# Antibody Fv design against an Agromyces A/B barrel protein

Target, a stress-response A/B barrel domain-containing protein from Agromyces: MIRHVVLFKLTDPVPGAVPRPFETLRDALEPLATSVPGVLSLRVSADPGTIDRHWHAVLETEHDSWDDLARYQDHPAHRRAVATIDAIVAERAVVDYER

Starting Fv: VH: EVQLQQSGPELVQPGASVKISCKTSGYTSSSYIIHWVKQSHGKSLEWIGGILGDSGYTSYKQSFKDKATLTVDKSSSTAYMELNSLTSEDSAVYYCATGDFKYWGQGTLVTVSA VL: DILLTQSPAILSVSPGERVSFSCRASQSVDDILHWFQQRINGSPRLLIEYASTLQSGIPSRFSGSGSGTDFTLTINSVESEDIADYYCQQGYDPPITFGSGTKLEIK

Folding the sequences together gives this model.
Amino acid sequence: MIRHVVLFKLTDPVPGAVPRPFETLRDALEPLATSVPGVLSLRVSADPGTIDRHWHAVLETEHDSWDDLARYQDHPAHRRAVATIDAIVAERAVVDYER
Amino acid sequence: EVQLQQSGPELVQPGASVKISCKTSGYTSSSYIIHWVKQSHGKSLEWIGGILGDSGYTSYKQSFKDKATLTVDKSSSTAYMELNSLTSEDSAVYYCATGDFKYWGQGTLVTVSA
Amino acid sequence: DILLTQSPAILSVSPGERVSFSCRASQSVDDILHWFQQRINGSPRLLIEYASTLQSGIPSRFSGSGSGTDFTLTINSVESEDIADYYCQQGYDPPITFGSGTKLEIK
């Protein structure tokens, strides 16, 4: 079981504009749960936003093998999701580990 | 190890609804993915849709959007599929499967008869 | 939706023979094509993922090949336990779709 954890720093929201950066992130990533075979679990969550030095959001996924994780990352749906979020992701940090 | 246990066979009348359960065990995350698949007698497998166990996010094949409703109960680790307005075309075996299709339930036979 | 067409509908072979199952996609699915076995009264069982990757616990007589639109599942030397229906599945573009199936019979 491989756990894939991605932390995001998002761009500042434009006042009055929708969708907000987290909404864009969630709407792009959550559909990967059902469009990419080989994803066992997926969660997209926002930080409460009360501590300035905290990162803003997290993606957590689980995969049966390192190969399944690599295939998830290379999947066309994943590539489209990454392209969609590039405009609202300022930074990301990744930890992958075996459970 | 991951295991999926489905509810037993259903014999129902046309126009009724049925709710099939899929109890999951062996997952370490509550945000698991369950796919639902239909197999009519002597025919191929047809993907119905999928559900994300934590958020309840659902995706459906277009032809099933008005037929099937997917839900989860996080407290019991059970996914459900409800089929409404049943006709003879809905008579099939229905499977649940993990997000990678490596683990499948045993199937639930639904028979729609007058 | 991506249509997967399997041929032939029925394969009838003798034990020990080499057999090949064909799956053709209506458009390219790269190598995101998976193979399943379903024995009578059984649930589907994943054999091959990504066209050629043999799953853990699946006998080495099974192999897969192909990319784009044309895919092949091969059993090098058929055994009686291989009597089953075989399905391909694409996960390239939603919705996920399965092929029409090929029934393997042993003479």
């Amino acid at each position: 079981m491989i756990r894939h954890v991605v932390l995001f720093k998002l761009t500042d929201p434009v006042p009055g504009a929708v969708p907000r950066p987290f909404e864009t992130l969630r709407d792009a990533l959550e559909p990967l749960a059902t469009s990419v075979p080989g994803v066992l679990s997926l969660r997209v969550s926002a930080d409460p936003g009360t501590i300035d030095r905290h990162w803003h959001a997290v993606l957590e996924t689980e995969h049966d093998s390192w190969d399944d994780l690599a295939r998830y990352q290379d999947h066309p749906a994943h590539r489209r999701a990454v392209a969609t979020i590039d405009a609202i992701v300022a930074e990301r940090a990744v930890v992958d580990y075996e459970r | 190890e991951v295991q999926l246990q489905q509810s037993g066979p259903e014999l129902v009348q046309p126009g009724a609804s049925v709710k099939i359960s899929c109890k999951t065990s062996g997952y370490t995350s509550s945000s698991y993915i369950i796919h639902w698949v239909k197999q009519s007698h002597g025919k191929s497998l047809e993907w119905i849709g999928g559900i994300l166990g934590d958020s309840g996010y659902t995706s459906y094949k277009q032809s099933f959007k008005d037929k099937a409703t997917l839900t989860v109960d996080k407290s019991s680790s059970t996914a459900y599929m409800e089929l409404n307005s049943l006709t003879s075309e809905d008579s099939a075996v229905y499977y649940c499967a993990t997000g990678d299709f490596k683990y499948w339930g045993q199937g639930t036979l639904v028979t729609v008869s007058a | 939706d991506i249509l997967l067409t399997q041929s032939p509908a029925i394969l009838s072979v003798s034990p020990g023979e080499r057999v090949s199952f064909s799956c053709r996609a209506s458009q390219s699915v790269d190598d995101i094509l998976h193979w399943f076995q379903q024995r009578i009264n059984g649930s589907p069982r994943l054999l091959i993922e990504y066209a050629s990757t043999l799953q853990s616990g699946i006998p080495s007589r099974f192999s897969g090949s192909g990319s784009g639109t044309d895919f092949t599942l091969t059993i090098n030397s058929v055994e009686s336990e291989d009597i089953a229906d075989y399905y391909c599945q694409q996960g390239y573009d939603p919705p996920i779709t399965f092929g029409s199936g090929t029934k393997l019979e042993i003479k």

The site spans a helix carrying Glu30 to Ser35, the Val36–Val39 loop and the Leu40–Arg43 strand. Beside these lie Asp64, Asp68, Arg71, His75, Pro76 and Arg80.

Binder residues are marked heavy or light, and unmarked residues belong to the target. Numbering is sequential along each chain. All structures and binding effects come from computer modelling, not measurement. Each step is compared with the reference, the best design so far.

## 1. Heavy Ser30→Gly/Thr98→Asn

Heavy Ser30, in CDR-H1, hydrogen-bonds to Arg43, while heavy Thr98, in CDR-H3, only grazes Leu40. Predicted binding is essentially unchanged. Glycine gives up the hydrogen bond, asparagine stays peripheral, and some packing elsewhere disappears, so these contacts seem dispensable.

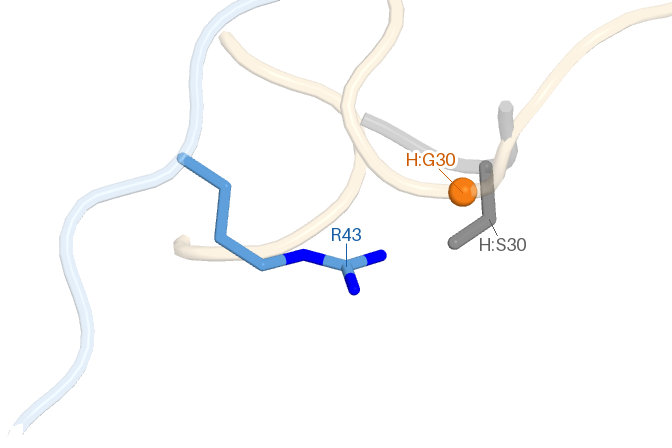
Heavy Ser30→Gly beside Arg43, with the old side chain gray, the new one orange and target residues blue. Here and below, any dashes link polar atoms that lie close in one sampled model; some don't hold up in repeat predictions, and the text doesn't count them.

## 2. Heavy Thr28→Ser/Ser30→Thr

These CDR-H1 hydroxyl residues hydrogen-bond to Arg99 and Arg43, respectively. The variant ranks about level with the reference. Heavy Thr30 keeps the Arg43 bond, but heavy Ser28 merely brushes Glu62 and Arg99, suggesting that the Arg99 bond contributes little.

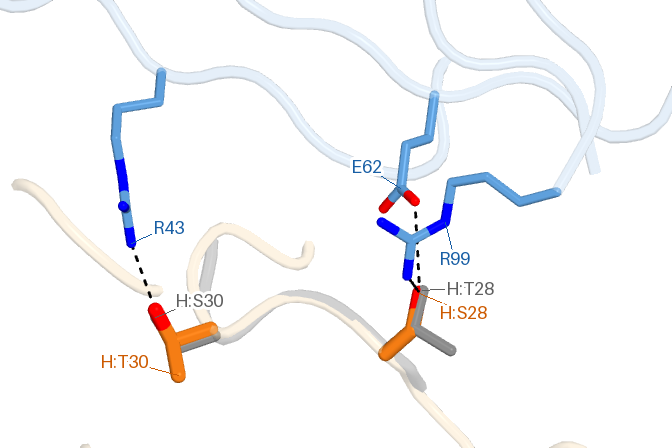
Heavy Thr28→Ser/Ser30→Thr with Arg43, Glu62 and Arg99.

## 3. Heavy Ser59→Asp/light Tyr50→Arg

Heavy Ser59, in CDR-H2, rests against Thr34. Light Tyr50, in CDR-L2, lies against Arg71 and hydrogen-bonds to the Pro37 backbone. The pair ranks worse. The aspartate still meets Thr34, but the arginine loses the backbone bond and puts positive charge beside Arg71. Repulsion is a plausible cause, though neither mutation is tested alone.

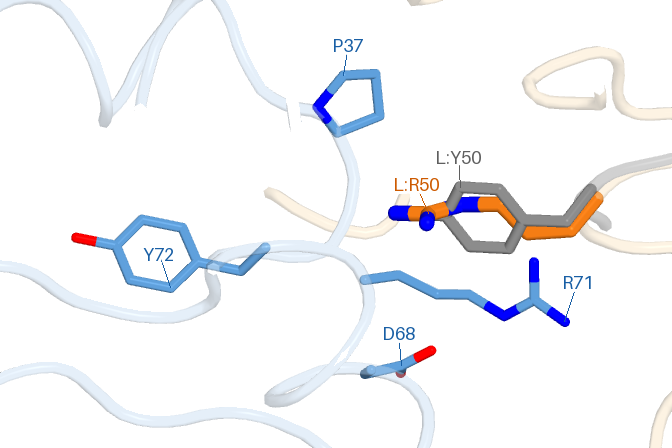
Light Tyr50→Arg among Pro37, Asp68, Arg71 and Tyr72.

## 4. Heavy Tyr32→His/Tyr57→Ile

Heavy Tyr32, in CDR-H1, skims Leu40 and Ser41, while heavy Tyr57, in CDR-H2, covers Glu30 and Pro31. Predicted binding is sharply reduced, and the complex cannot be placed reliably. Isoleucine may be a poor substitute for a flat ring against the helix, or heavy Tyr32 may support its own loop.

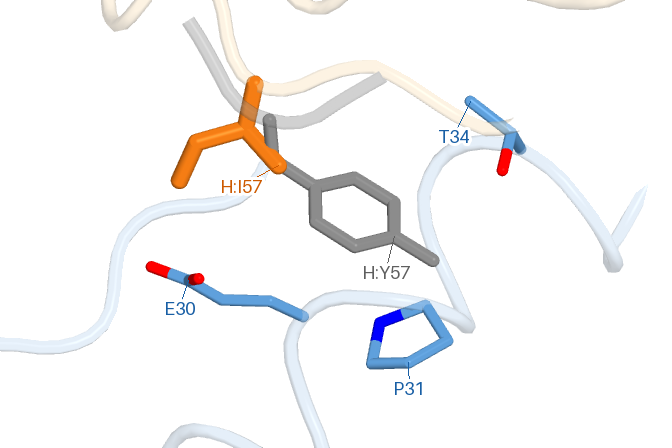
Heavy Tyr57→Ile near Glu30, Pro31 and Thr34.

## 5. Heavy Asp100→Arg/light Tyr50→Val

Heavy Asp100, in CDR-H3, contacts Gly38 and Leu40, close to the similarly charged Asp64 and Asp68. Light Tyr50 spans Pro37 and Arg71. This combination ranks far worse, with no dependable binding mode. Arginine should suit the acidic neighbours in charge but may be too long, and valine lacks tyrosine's reach. Either could be responsible.

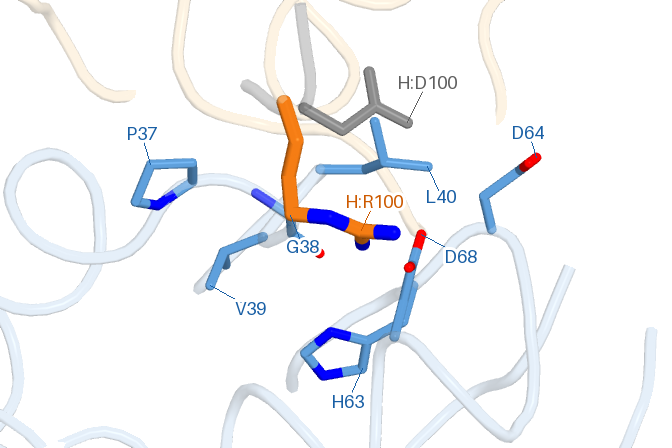
Heavy Asp100→Arg, laid onto the earlier design's pose, near Pro37–Leu40, Asp64 and Asp68.

## 6. Heavy Ser59→Tyr/light Ile32→Gln

Heavy Ser59 touches Thr34, and light Ile32, in CDR-L1, leans on His75. The result is a large reduction in predicted binding and an uncertain pose. Tyrosine could crowd the helix, while glutamine replaces a nonpolar contact surface with a flexible, polar one.

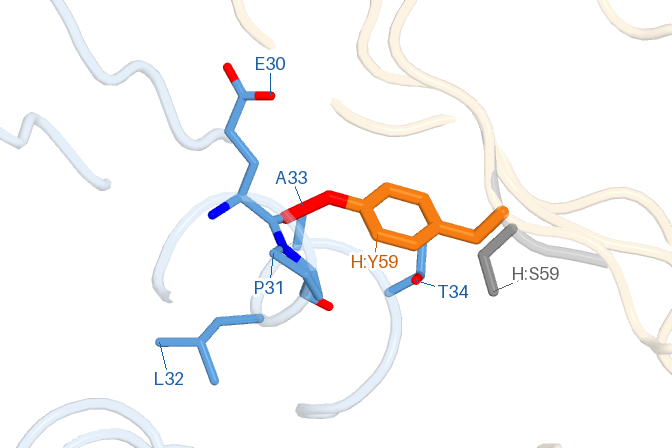
Heavy Ser59→Tyr alongside Glu30–Thr34.

## 7. Heavy Phe101→His/light Tyr50→Trp

Heavy Phe101, in CDR-H3, sits against Pro37, whose backbone accepts a hydrogen bond from light Tyr50. The ranking hardly moves. Histidine makes no persistent target contact, but tryptophan lies against Pro37 and Arg71 and hydrogen-bonds to Asp68. Another aromatic ring thus appears acceptable at light 50, although a gain and a loss may be cancelling.

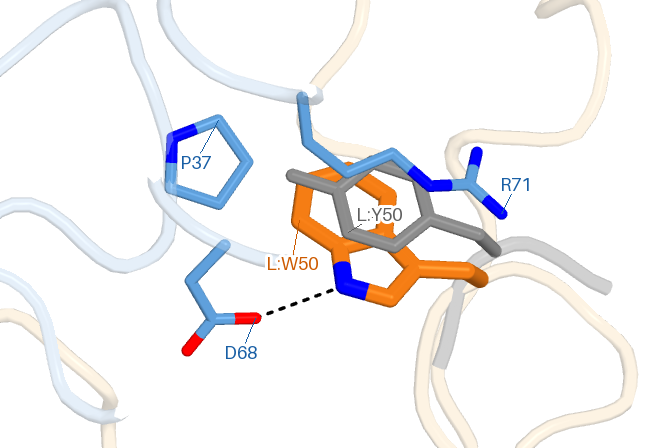
Light Tyr50→Trp with Pro37, Asp68 and Arg71.

## 8. Heavy Leu52→Gln/light Tyr50→Asn

Heavy Leu52, in CDR-H2, nestles against Glu30, Ala33 and Leu42, and light Tyr50 flanks Arg71. The variant ranks far worse, and its position on the target is unresolved. Polar amides replace both a hydrophobic side chain and an aromatic ring, so lost packing at either site is a likely cause.

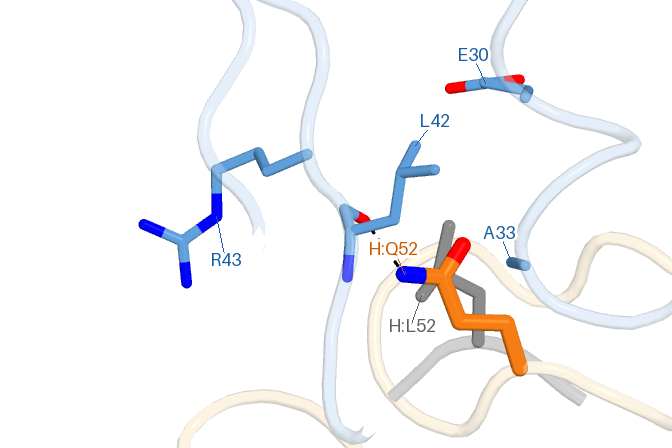
Heavy Leu52→Gln with Glu30, Ala33, Leu42 and Arg43.

## 9. Heavy Asp100→Asn

Heavy Asp100 lies against Gly38 and Leu40, with its negative charge near Asp64 and Asp68. Predicted binding is improved, and this variant becomes the reference.

Heavy Asn100 now contacts Pro37. Heavy Ser29 gains a hydrogen bond to Glu62, and heavy Trp47 and heavy Ser59 make new contacts with Thr34, while backbone hydrogen bonds to Gly38 and Leu40 are lost. Asparagine probably helps by removing repulsion without adding bulk. The arginine of step 5 also removes the negative charge, but it is much larger and comes with a second mutation.

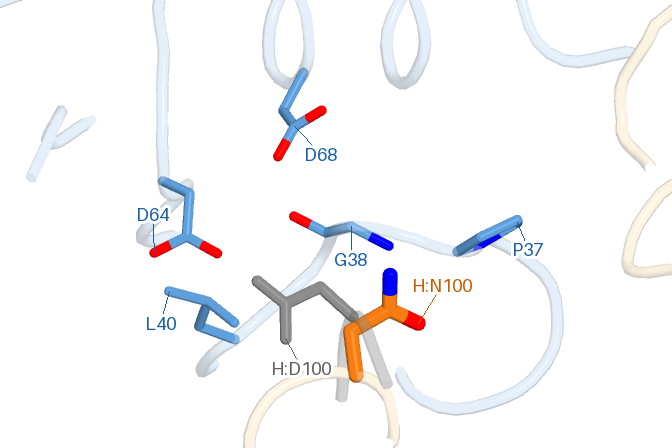
Heavy Asp100→Asn with Pro37, Gly38, Leu40, Asp64 and Asp68.

## 10. Heavy Gly99→Asn/light Pro94→Glu

In the reference, heavy Gly99 of CDR-H3 scarcely reaches Leu40, and light Pro94 of CDR-L3 rests on Ser35. The pair ranks better, and both mutations are carried forward.

Heavy Asn99 sits against Val39 and hydrogen-bonds to the backbone of Ala33, Val36 and Val39. Light Glu94 lies against Thr34 and Ser35, hydrogen-bonding to Thr34 and the Ser35 backbone. Heavy Trp47 and heavy Ser59 let go of Thr34. Backbone groups often lack partners where a helix ends, so both new side chains plausibly satisfy exposed polar atoms. Their shares of the gain cannot be separated.

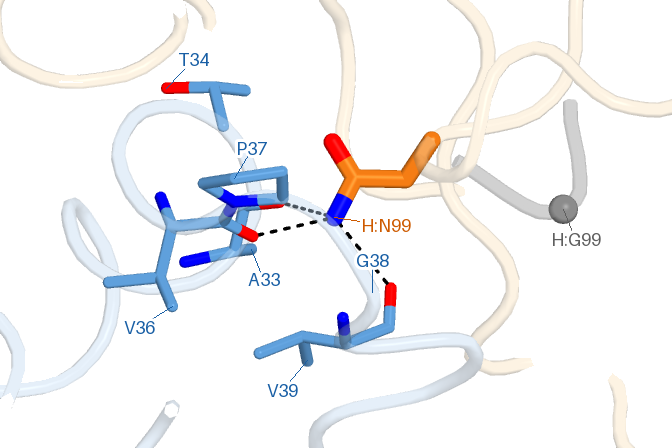
Heavy Gly99→Asn beside Ala33, Thr34 and Val36–Val39, with the old binder laid onto the new pose.

## 11. Light Asp30→His

Light Asp30, in CDR-L1, makes only glancing contact with Pro76. With histidine here, predicted binding is reduced. The new side chain finds no lasting partner, and the contacts do not explain the drop. Losing negative charge near the side of the site bearing Arg71 and Arg80 is one possibility.

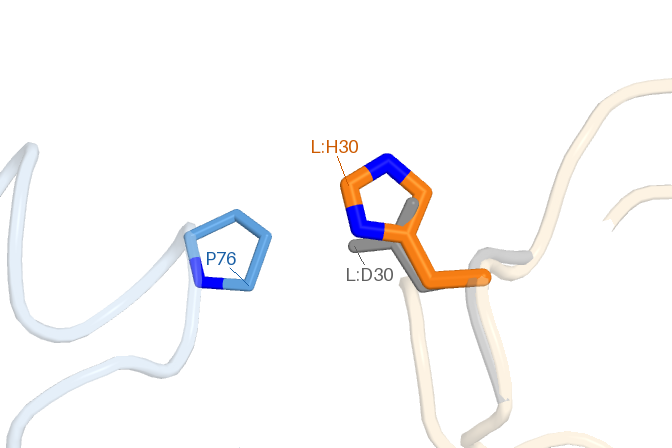
Light Asp30→His near Pro76.

## 12. Heavy Ile51→Gln

Heavy Ile51, in CDR-H2, is at the fringe of contact with Thr34. The mutation ranks about the same as the reference. Glutamine remains just as marginal, while heavy Ile33 picks up packing against Leu40. This side chain probably has little direct role in recognition.

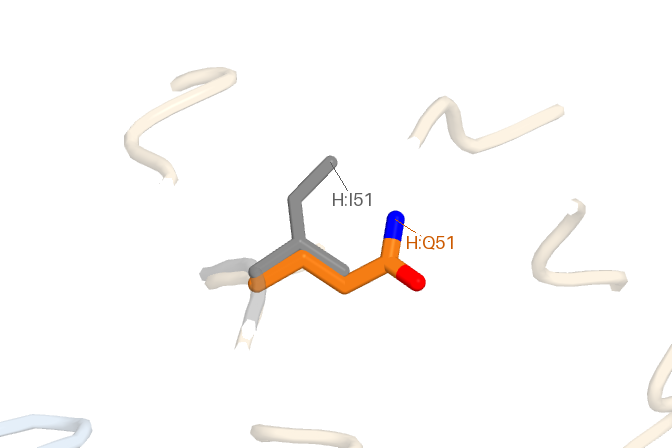
Heavy Ile51→Gln, with no target residue close enough to be drawn.

## 13. Heavy Asp54→Leu/light Gly91→Ser

Heavy Asp54, in CDR-H2, lies against Arg43 and forms a salt bridge with it. Light Gly91, in CDR-L3, hydrogen-bonds through its backbone to His75. Predicted binding is improved, making this the new reference.

Leucine gives up the salt bridge but stays against Arg43. Serine keeps the His75 bond and adds packing on Pro37. Heavy Ser31 also regains a hydrogen bond to the Leu42 backbone, and light Glu94 adds one to Ser35. Exposed salt bridges often contribute little because water competes for the charges, so closer packing may outweigh the loss. Neither mutation can be credited alone.

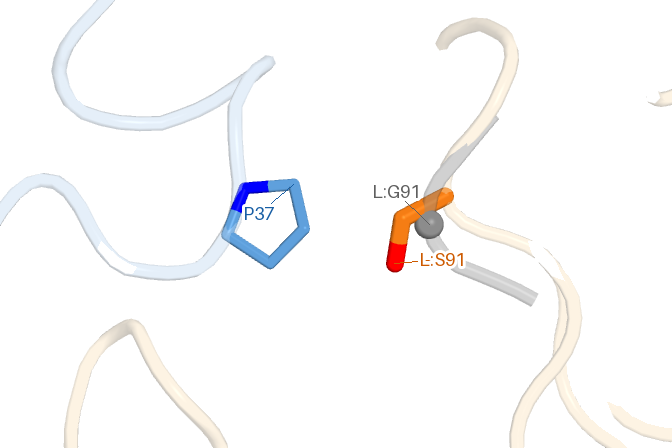
Light Gly91→Ser beside Pro37.

## 14. Heavy Ser29→Asn

Heavy Ser29, in CDR-H1, now hydrogen-bonds to the Leu40 backbone. The change leaves predicted binding about where it was. Asparagine loses that bond and only brushes Ser41 and Glu62, again suggesting that this part of the loop is forgiving.

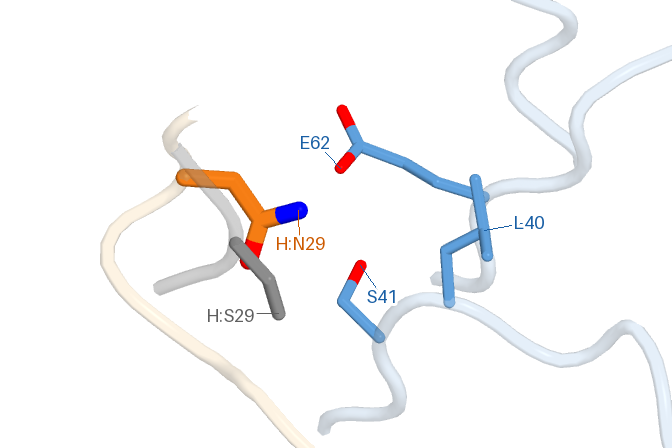
Heavy Ser29→Asn with Leu40, Ser41 and Glu62.

## 15. Heavy Ile33→Val/light Tyr50→Lys

Heavy Ile33, in CDR-H1, fits against Ala33, Val39 and Ser41, while light Tyr50 lies along Arg71. Predicted binding is greatly reduced, and no trustworthy pose emerges. Valine may leave a gap in the packing, and lysine swaps the ring for a positive charge near Arg71. Either or both could account for the result.

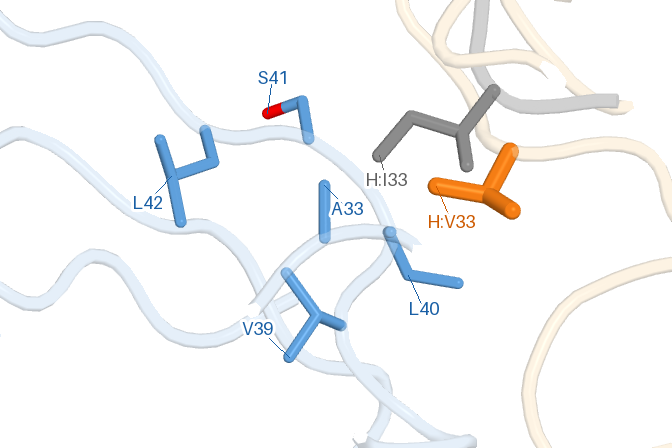
Heavy Ile33→Val with Ala33 and Val39–Leu42.

## 16. Heavy Ile33→Tyr/Leu54→Trp

Heavy Ile33 contacts Ala33, Val39 and Ser41, and heavy Leu54 rests on Arg43. The variant ranks far worse. Tryptophan still meets Arg43, but tyrosine leaves Val39 and Ser41 to lie against Ala33 and Thr34, hydrogen-bonding to the latter. Despite some new contacts elsewhere, heavy Ser31 loses its bond to Leu42, and light Glu94 loses those to Thr34 and the Ser35 backbone. The added bulk probably disturbs the fit, though which ring is responsible is unclear.

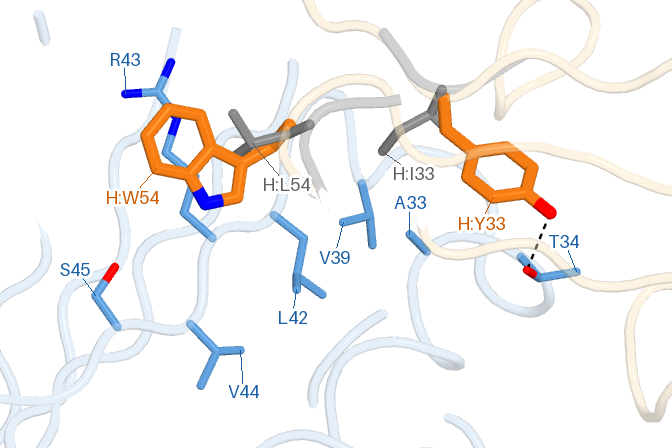
Heavy Ile33→Tyr/Leu54→Trp with Ala33, Thr34, Val39 and Leu42–Ser45.

## The final design

The best design is that of step 13, carrying heavy Asp54→Leu/Gly99→Asn/Asp100→Asn and light Gly91→Ser/Pro94→Glu. It ranks far better than the starting Fv, and its interface is predicted with confidence.

Final Fv: VH: EVQLQQSGPELVQPGASVKISCKTSGYTSSSYIIHWVKQSHGKSLEWIGGILGLSGYTSYKQSFKDKATLTVDKSSSTAYMELNSLTSEDSAVYYCATNNFKYWGQGTLVTVSA VL: DILLTQSPAILSVSPGERVSFSCRASQSVDDILHWFQQRINGSPRLLIEYASTLQSGIPSRFSGSGSGTDFTLTINSVESEDIADYYCQQSYDEPITFGSGTKLEIK

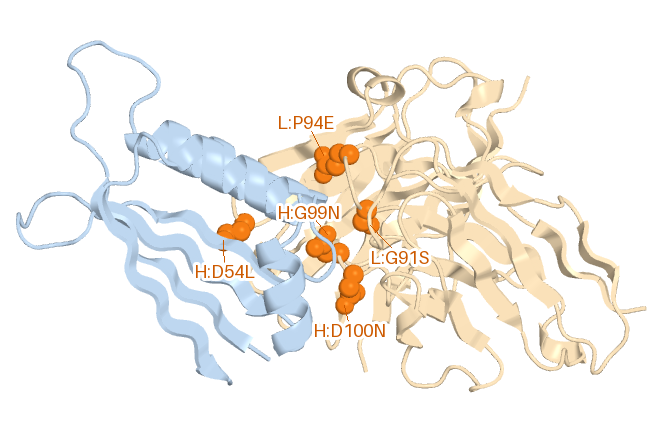
The final complex, with the target pale blue, the binder pale orange and side chains that differ from the start as orange spheres.

## What the target wants

The predictions favor polar partners for the helix end and loop from Ala33 to Val39: asparagine at heavy 99 for the backbone, together with glutamate at light 94 for Thr34 and Ser35. Near Asp64 and Asp68, they favor a compact, neutral residue at heavy 100, the only gain traced to a single mutation.

Around this centre, the preferred packing comes from isoleucine at heavy 33, leucine at heavy 52 and 54, tyrosine at heavy 57, isoleucine at light 32, serine at light 91 and an aromatic ring at light 50. This evidence comes from paired mutations, so each preference is tentative. The modelled interface also retains salt bridges from heavy Lys102 to Asp64, light Asp31 to Arg71 and light Asp93 to Arg80. Heavy 28–30 and 51 tolerate the substitutions tried.

The predictions argue against negative charge at heavy 100, histidine in place of light Asp30 and, less certainly, positive or non-aromatic residues at light 50, resizing heavy Ile33, and bulky rings at heavy 54 or 59.